User: The target is a DUF7053 domain-containing protein from Botryobasidium botryosum FD-172 SS1. What site does this 63-residue minibinder occupy?

Target: MSTATIVSSKIINAPIADVISILHDPPRMAHLNPLVVSVVQSAEDPQLYTITDKMKLGGVVPMPSFSYTARFAPVEDGVDSEVEAMGLLKSHNQWRARAIGESQCEVTETAFVDVSKFFKPFVMRTTKQAHADLLETMAKELEKPKETRSG

Starting binder: DPDDFDFDLDNPDDVIEMVNGALKEIGRKPLTKEQKEAVEHVVAEIGAGDEQLLFSAILRILS

A model of the two together, with the target as the first chain:
């Protein structure tokens, strides 16, 4: 296993309070991935969640569901998370928001990823894209007029 | 990094080698016959054209 660092950032045209409201809400954070179908909080550890997603290959062939765990620890200007999947992937993720105007902020995720050396180039490319997609989804949700937001 | 591997994601044998290498590193058994067939199928359907989708499919095969 080796550790790699991935940094992703985006300027979001929304007040920082709107961004923080997502970062402090683990179910909303998890549902930024549109494949997520359930988010279950642990009764024994309220910061721990089991997240399940489903996909269909080619839009029609169902694949087995995939579950992973995430622990969320909020901080004033963001959230730290610990994600673990099947012993193959572990990451510590630091999400931070910084206001750059009344209705504009910079959101940065720094991910420290423990991954198999066999997977490393593949995971680094795919994780970087996945994290960029999460930031884009957050921006699209928060940059809509509030009456048009889906959730 | 001299430990980096660069597998051909359009080649099912390369993807199988990549997955089996990762499983061995964490002490898991290699892909079963059914899992190998599933990997071959998803490589044929997706391949290198959408690496994020391919990785997602592989994780589900391993679940």
């Amino acid at each position: 296993m080796s550790t790699a660092t991935i940094v992703s950032s985006k300027i979001i045209n929304a007040p920082i309070a709107d961004v923080i409201s997502i970062l402090h809400d683990p179910p909303r954070m998890a549902h930024l991935n549109p494949l997520v179908v359930s988010v279950v909080q642990s009764a024994e550890d309220p910061q721990l969640y089991t997240i399940t997603d489903k996909m269909k290959l080619g839009g029609v062939v169902p694949m087995p569901s995939f579950s992973y765990t995430a622990r969320f620890a909020p901080v004033e200007d963001g959230v730290d998370s610990e994600v673990e999947a099947m012993g193959l992937l572990k990451s510590h993720n630091q999400w931070r928001a910084r206001a750059i105007g009344e209705s504009q902020c910079e959101v940065t995720e720094t991910a420290f990823v423990d991954v198999s050396k066999f997977f490393k180039p593949f995971v680094m490319r795919t994780t970087k894209q996945a994290h960029a997609d999460l930031l884009e989804t957050m921006a699209k949700e928060l940059e809509k007029p509030k009456e048009t937001r889906s959730g | 990094d001299p430990d980096d591997f660069d597998f051909d994601l359009d080649n099912p044998d390369d993807v199988i080698e990549m997955v089996n290498g990762a499983l061995k590193e964490i002490g898991r058994k290699p892909l079963t016959k059914e899992q190998k067939e599933a990997v071959e199928h998803v490589v044929a359907e997706i391949g290198a054209g959408d690496e994020q989708l391919l990785f997602s499919a592989i994780l589900r095969i391993l679940s």

Reply: The site is largely hydrophobic. It includes a target helix bearing F119 and F122, a patch around M55, L57 and F66, and another around M86 and L88. All structures and binding effects here are computed predictions, with no experiment behind them.

User: How does the binder variant M18W+L53Y+R60N fare?

Reply: Predicted affinity falls relative to the start. Binder M18 originally rests against target F119 and F122, and L53 against target M55, while R60 forms a salt bridge with target D53. The variant cannot be placed reliably, so the responsible substitution is unclear.

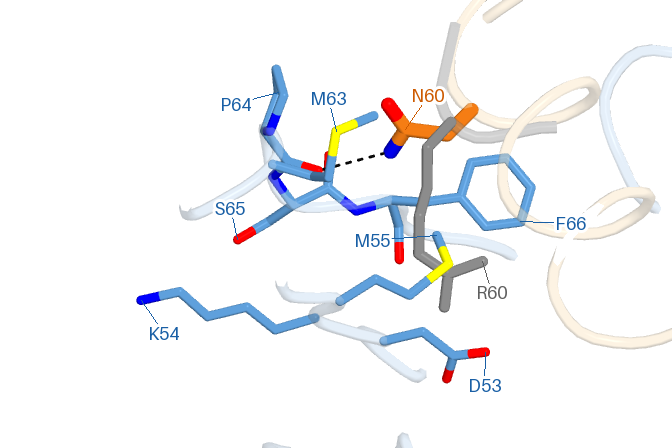
R60N near target D53, M55 and F66, with the old side chain gray, the new one orange and target residues blue. Throughout, dashed lines are the polar contacts of just the one model drawn; only those that persist from model to model count as bonds in the text.

User: What about F7M+M18F+A22H?

Reply: It is inferior to the start by the score. The original residues cover the target's aromatic cluster of F118, F119 and F122. New rings might crowd it, but the modeled arrangement is too uncertain to tell.

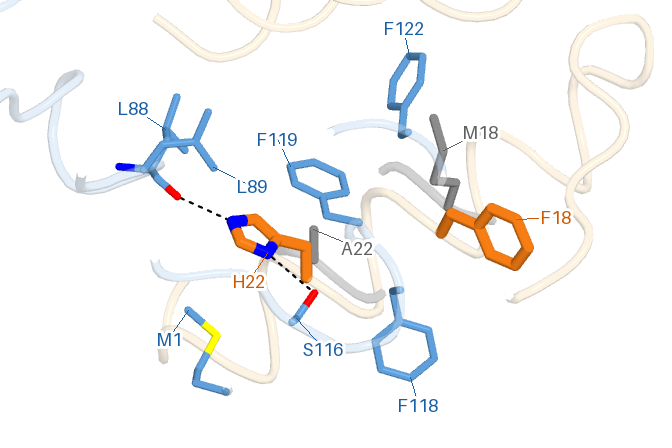
A22H and M18F beside target F118, F119 and F122.

User: And E25M+R28F+R60W?

Reply: This variant is predicted to destabilize the complex greatly. Methionine cannot reproduce binder E25's hydrogen bonds to target S116 and the nearby backbone, nor can tryptophan form R60's salt bridge. No dependable structure shows what they do instead.

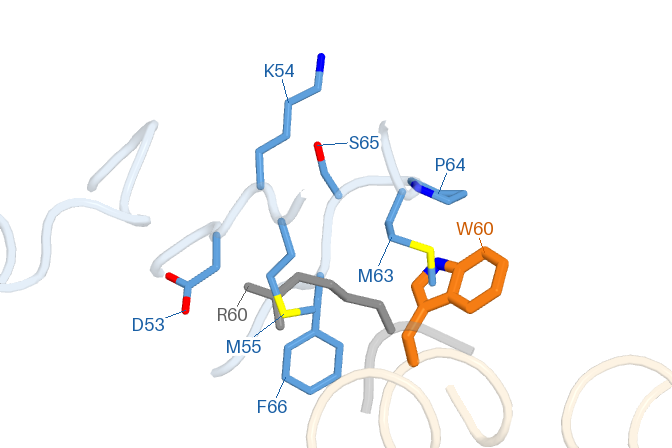
R60W near target D53, M55, M63 and F66.

User: What does M18F+V19T+L23M do?

Reply: Predicted affinity falls, leaving the start as the best design so far. Binder F18 retains target F119 and F122, and M23 reaches target L88. However, the more polar T19 only grazes target F119, and binder F5 and F7 lose contact with target K117 and F118, respectively. Those losses may outweigh the gain.

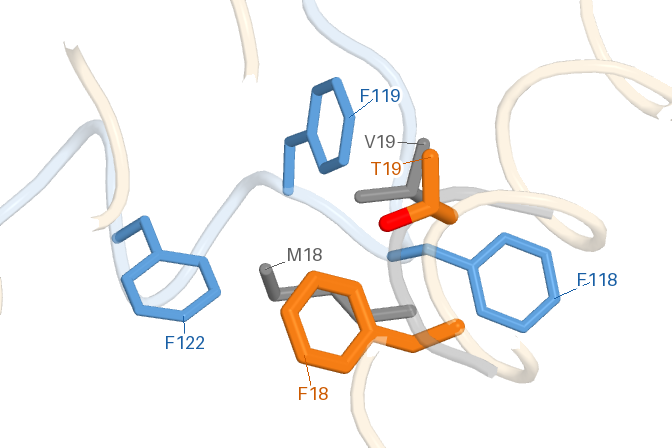
M18F and V19T with target F118, F119 and F122.

User: How about L53E+S56H?

Reply: It is superior by the score and becomes the best design so far. Binder position 53 trades contact with target M55 for a hydrogen bond to the target's G58 backbone. H56 settles against target M55, which serine hardly reached, so the substitutions may complement each other. Binder V42, I58 and S63 also gain contacts, while E51 leaves target F122.

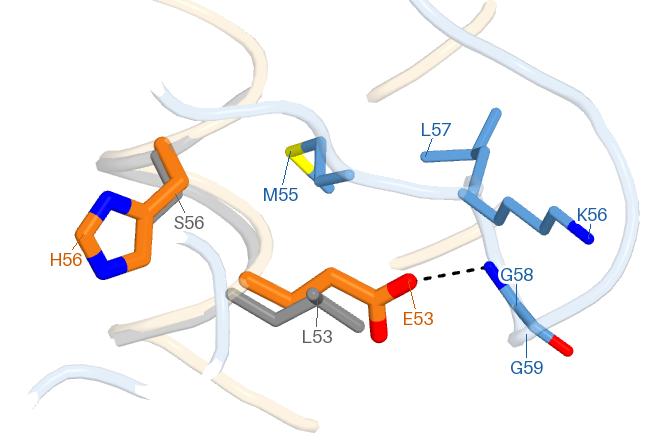
L53E and S56H beside target M55, L57 and G58.

User: On that design, what does E53M do?

Reply: Predicted affinity is about unchanged, so E53 stays. Methionine gives up the hydrogen bond to target G58 and lies against target M55, apparently an even exchange.

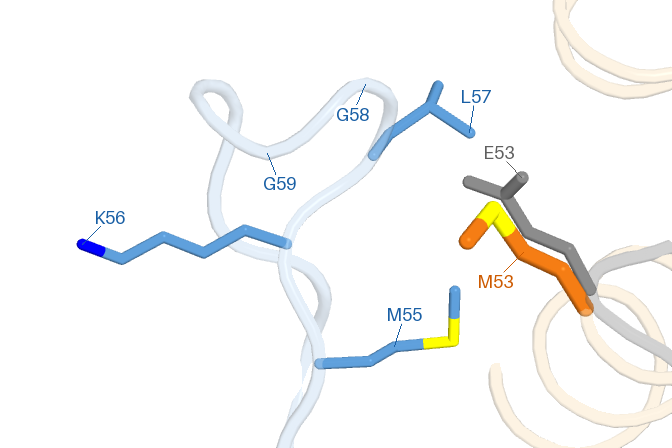
E53M near target M55 and G58.

User: And M18F+I58W?

Reply: It is far inferior by the score. Binder M18 and I58 both contact target F122, and enlarging both may overfill the space around it. That is conjecture, since the variant has no reliable placement.

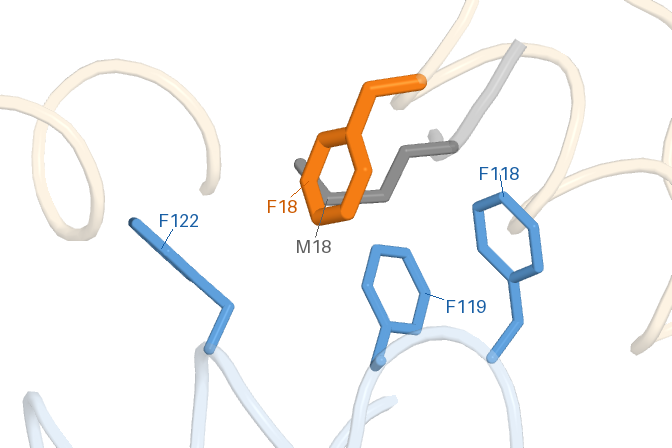
M18F with target F118, F119 and F122.

User: What happens with E25R?

Reply: E25R is predicted to destabilize the complex. Glutamate hydrogen-bonds to target S116 and the backbone of target M1 and K117, whereas arginine only brushes M1 and S116. This spot probably suits a hydrogen-bond acceptor, and arginine's side chain is a donor.

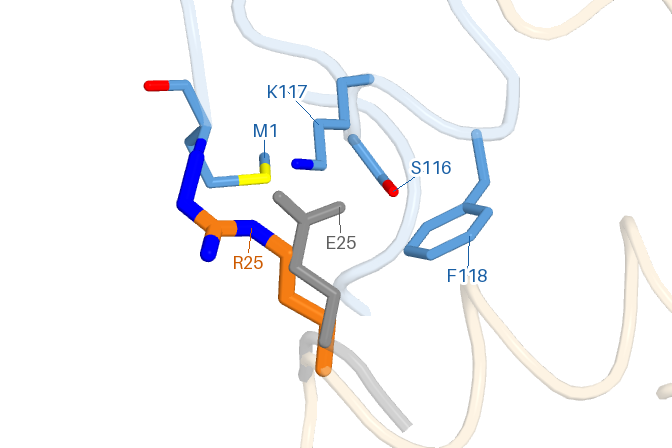
E25R near target M1, S116 and K117.

User: How does A22I+R28F+F55Q compare?

Reply: Predicted affinity falls sharply. Binder A22 sits against target F119, and F55 against target F122, V123 and T126. Replacing that ring with a polar amide could be costly, but the new contacts are unresolved and the other substitutions may contribute.

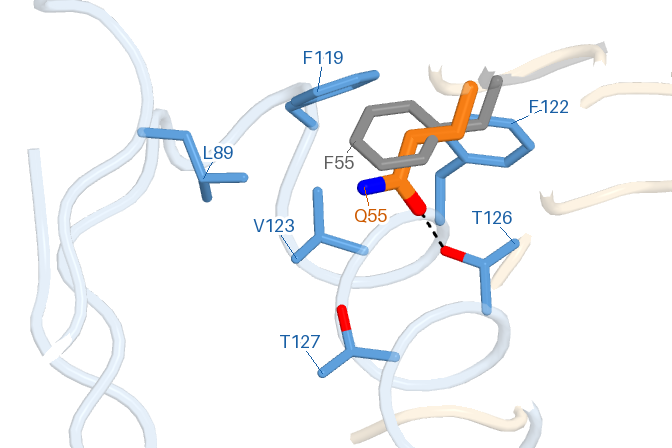
F55Q beside target F122, V123 and T126.

User: What about L9G+E53Q?

Reply: It is inferior by the score. Binder Q53 keeps the hydrogen bond to target G58 and touches target M55, but G9 loses leucine's contact with target F122. Glycine, which may also loosen the loop, is the likelier cause, though it is not isolated.

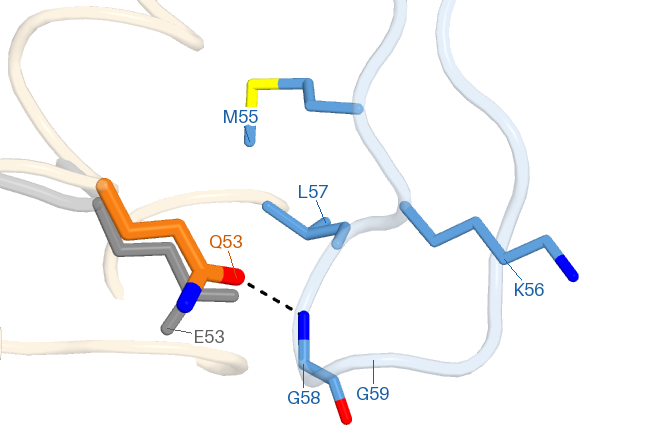
E53Q near target M55 and G58.

User: And E45F?

Reply: The variant is about level by the score and is not kept. Phenylalanine retains the contact with target L57 and adds target V61, so extra hydrophobic contact does not automatically help.

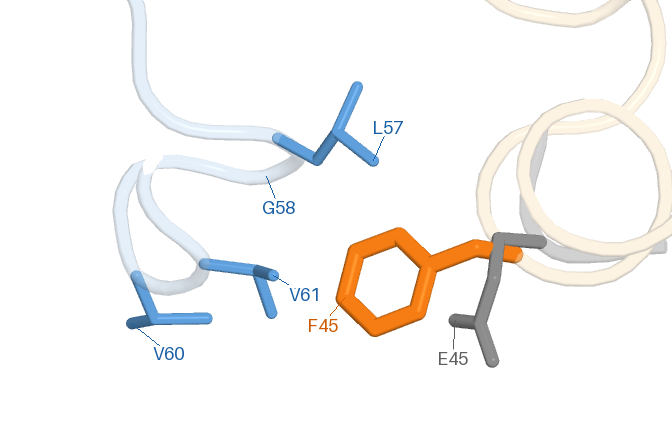
E45F with target L57 and V61.

User: What does V19I do?

Reply: Predicted affinity rises, making this the best design so far. Both side chains contact target F119. Isoleucine's extra carbon may fill the space beside the ring more snugly, although no new partner appears.

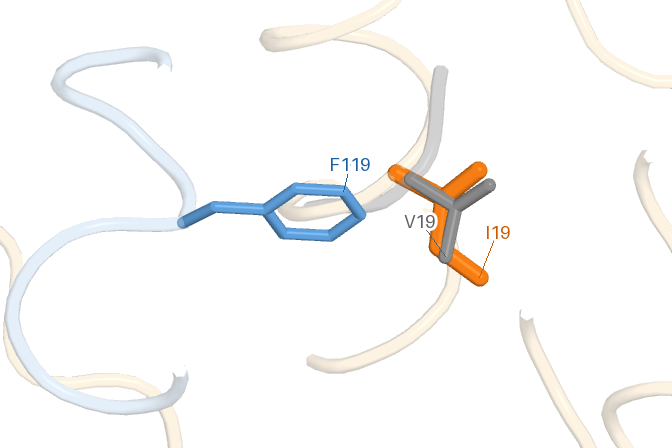
V19I beside target F119.

User: How about N11D?

Reply: Predicted affinity holds about steady, and N11 stays. Neither residue makes lasting contact with the target from this binder loop.

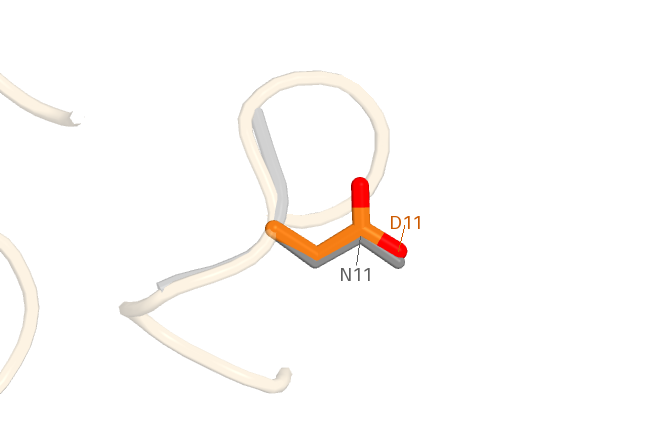
N11D, with no target residue close enough to draw.

User: And I46L+E53I?

Reply: The pair is predicted to destabilize the complex severely. Binder position 46 still meets target L57, but I53 loses the hydrogen bond to target G58 and scarcely reaches target M55. Since E53M loses that bond harmlessly, the trouble may be losing both interactions, or leucine's different shape.

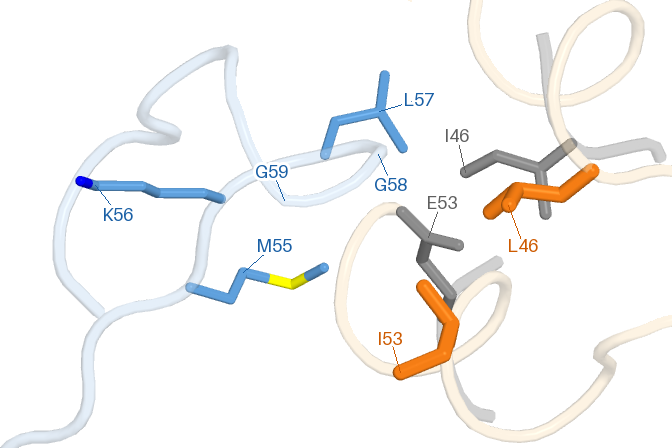
E53I and I46L near target M55, L57 and G58.

User: What happens with G21N+D50N+L59M?

Reply: It is inferior by the score. Binder N21 contacts target F118 more fully than glycine, position 50 still has no stable partner, and M59 keeps leucine's contacts with target F66 and M86. These contacts do not explain the decline.

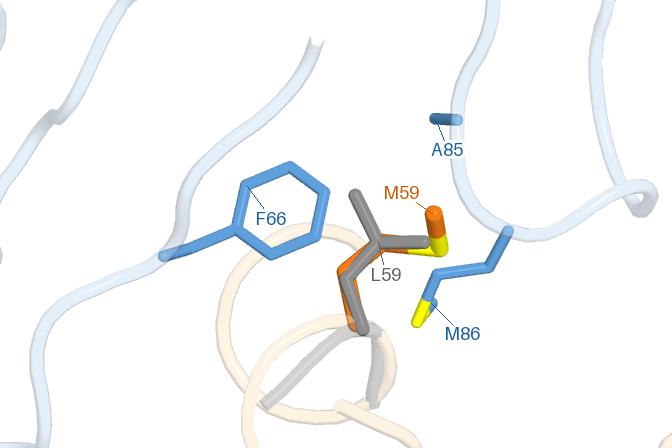
L59M with target F66, A85 and M86.

User: How does I26Y+Q52E+L59W fare?

Reply: Predicted affinity falls steeply. Binder Y26 adds hydrogen bonds around target D114, and W59 leaves target F66 to reach F119 and F122, while E52 loses the hydrogen bond to the target's T126 backbone. The binder shifts, taking its L9 and M18 off target F122. The bulky rings may gain contacts at the expense of the overall fit.

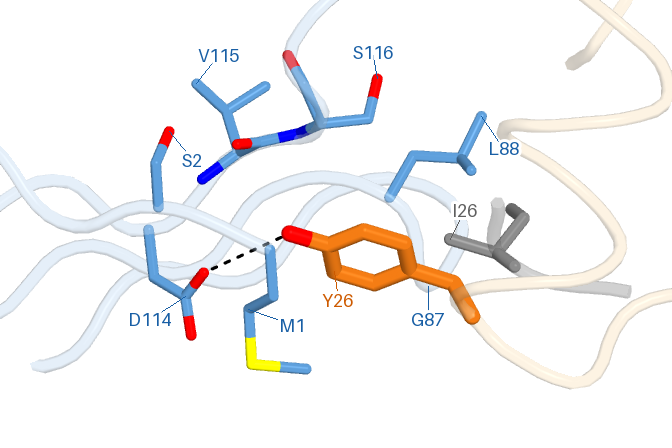
I26Y near target L88, D114, V115 and S116.

User: What about A22H+A57K?

Reply: It is predicted to destabilize the complex. Binder H22 keeps alanine's contact with target F119 and hydrogen-bonds to target S116 and the L88 backbone. Yet binder I19 loses target F119, and E25 loses its bonds to target S116 and K117, suggesting that histidine displaces its neighbors. K57 only skims target M55, where alanine rested.

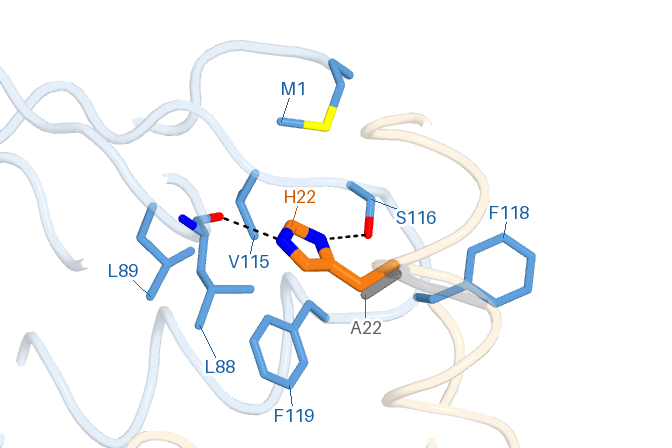
A22H beside target L88, S116 and F119.

User: And T32S+L59M+R60A?

Reply: This variant is predicted to stabilize the complex and becomes the best design so far. Binder position 32 has no persistent target contact, and M59 retains target F66 and M86. A60 gives up the salt bridge to target D53 and lies against target M63 and P64. Binder H56 gains target F66, and S63 hydrogen-bonds to the target's S65 backbone. Alanine may let the helix settle closer, but no substitution can be credited alone.

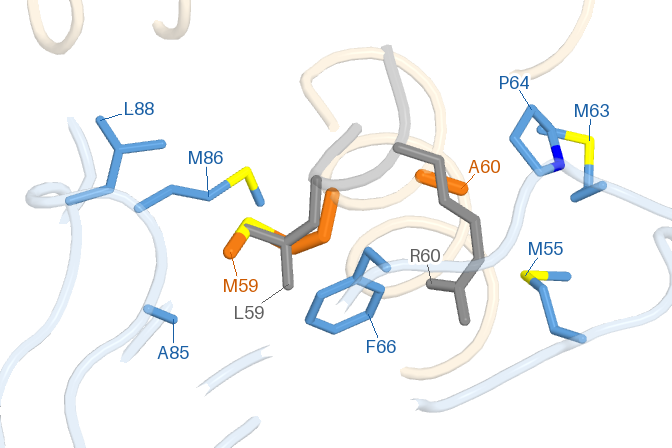
R60A and L59M near target M63, P64, F66 and M86.

User: Which design is best overall?

Reply: The one carrying V19I+T32S+L53E+S56H+L59M+R60A. It is far superior to the start by the score, and its interface is confidently predicted.

Final binder: DPDDFDFDLDNPDDVIEMINGALKEIGRKPLSKEQKEAVEHVVAEIGAGDEQELFHAIMAILS

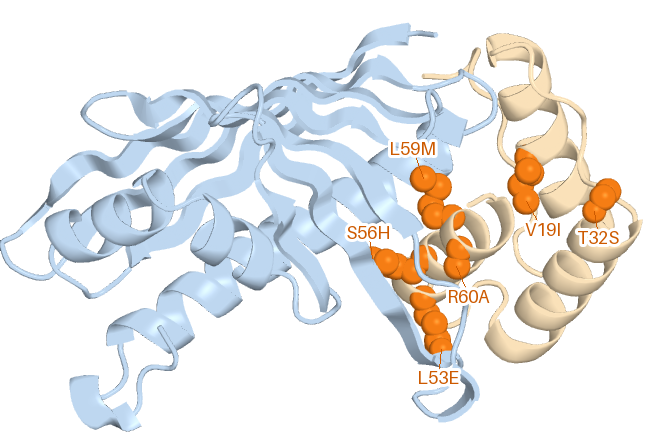
The final complex, with the target pale blue, the binder pale orange and side chains that differ from the start as orange spheres.

User: What does this target want from a binder?

Reply: The predictions favor close-fitting hydrophobic cover for target F118, F119 and F122, supplied by binder F5, F7, L9, M18, I19, A22, L54, F55 and I58. Isoleucine over valine at 19 is the only gain traced to a single substitution.

Among the binder's polar positions, they favor an acceptor such as glutamate at 25, and histidine at 56 together with glutamate at 53, where methionine does about as well. Near target F66, binder M59 with a small A60 works well, and the salt bridge to target D53 appears dispensable.

They disfavor arginine at binder position 25 and combinations that remove L9 or F55, or put rings at 18, 22, 26, 58, 59 or 60, although those combinations leave individual blame uncertain. New contacts appear to be worth little when they displace the existing fit.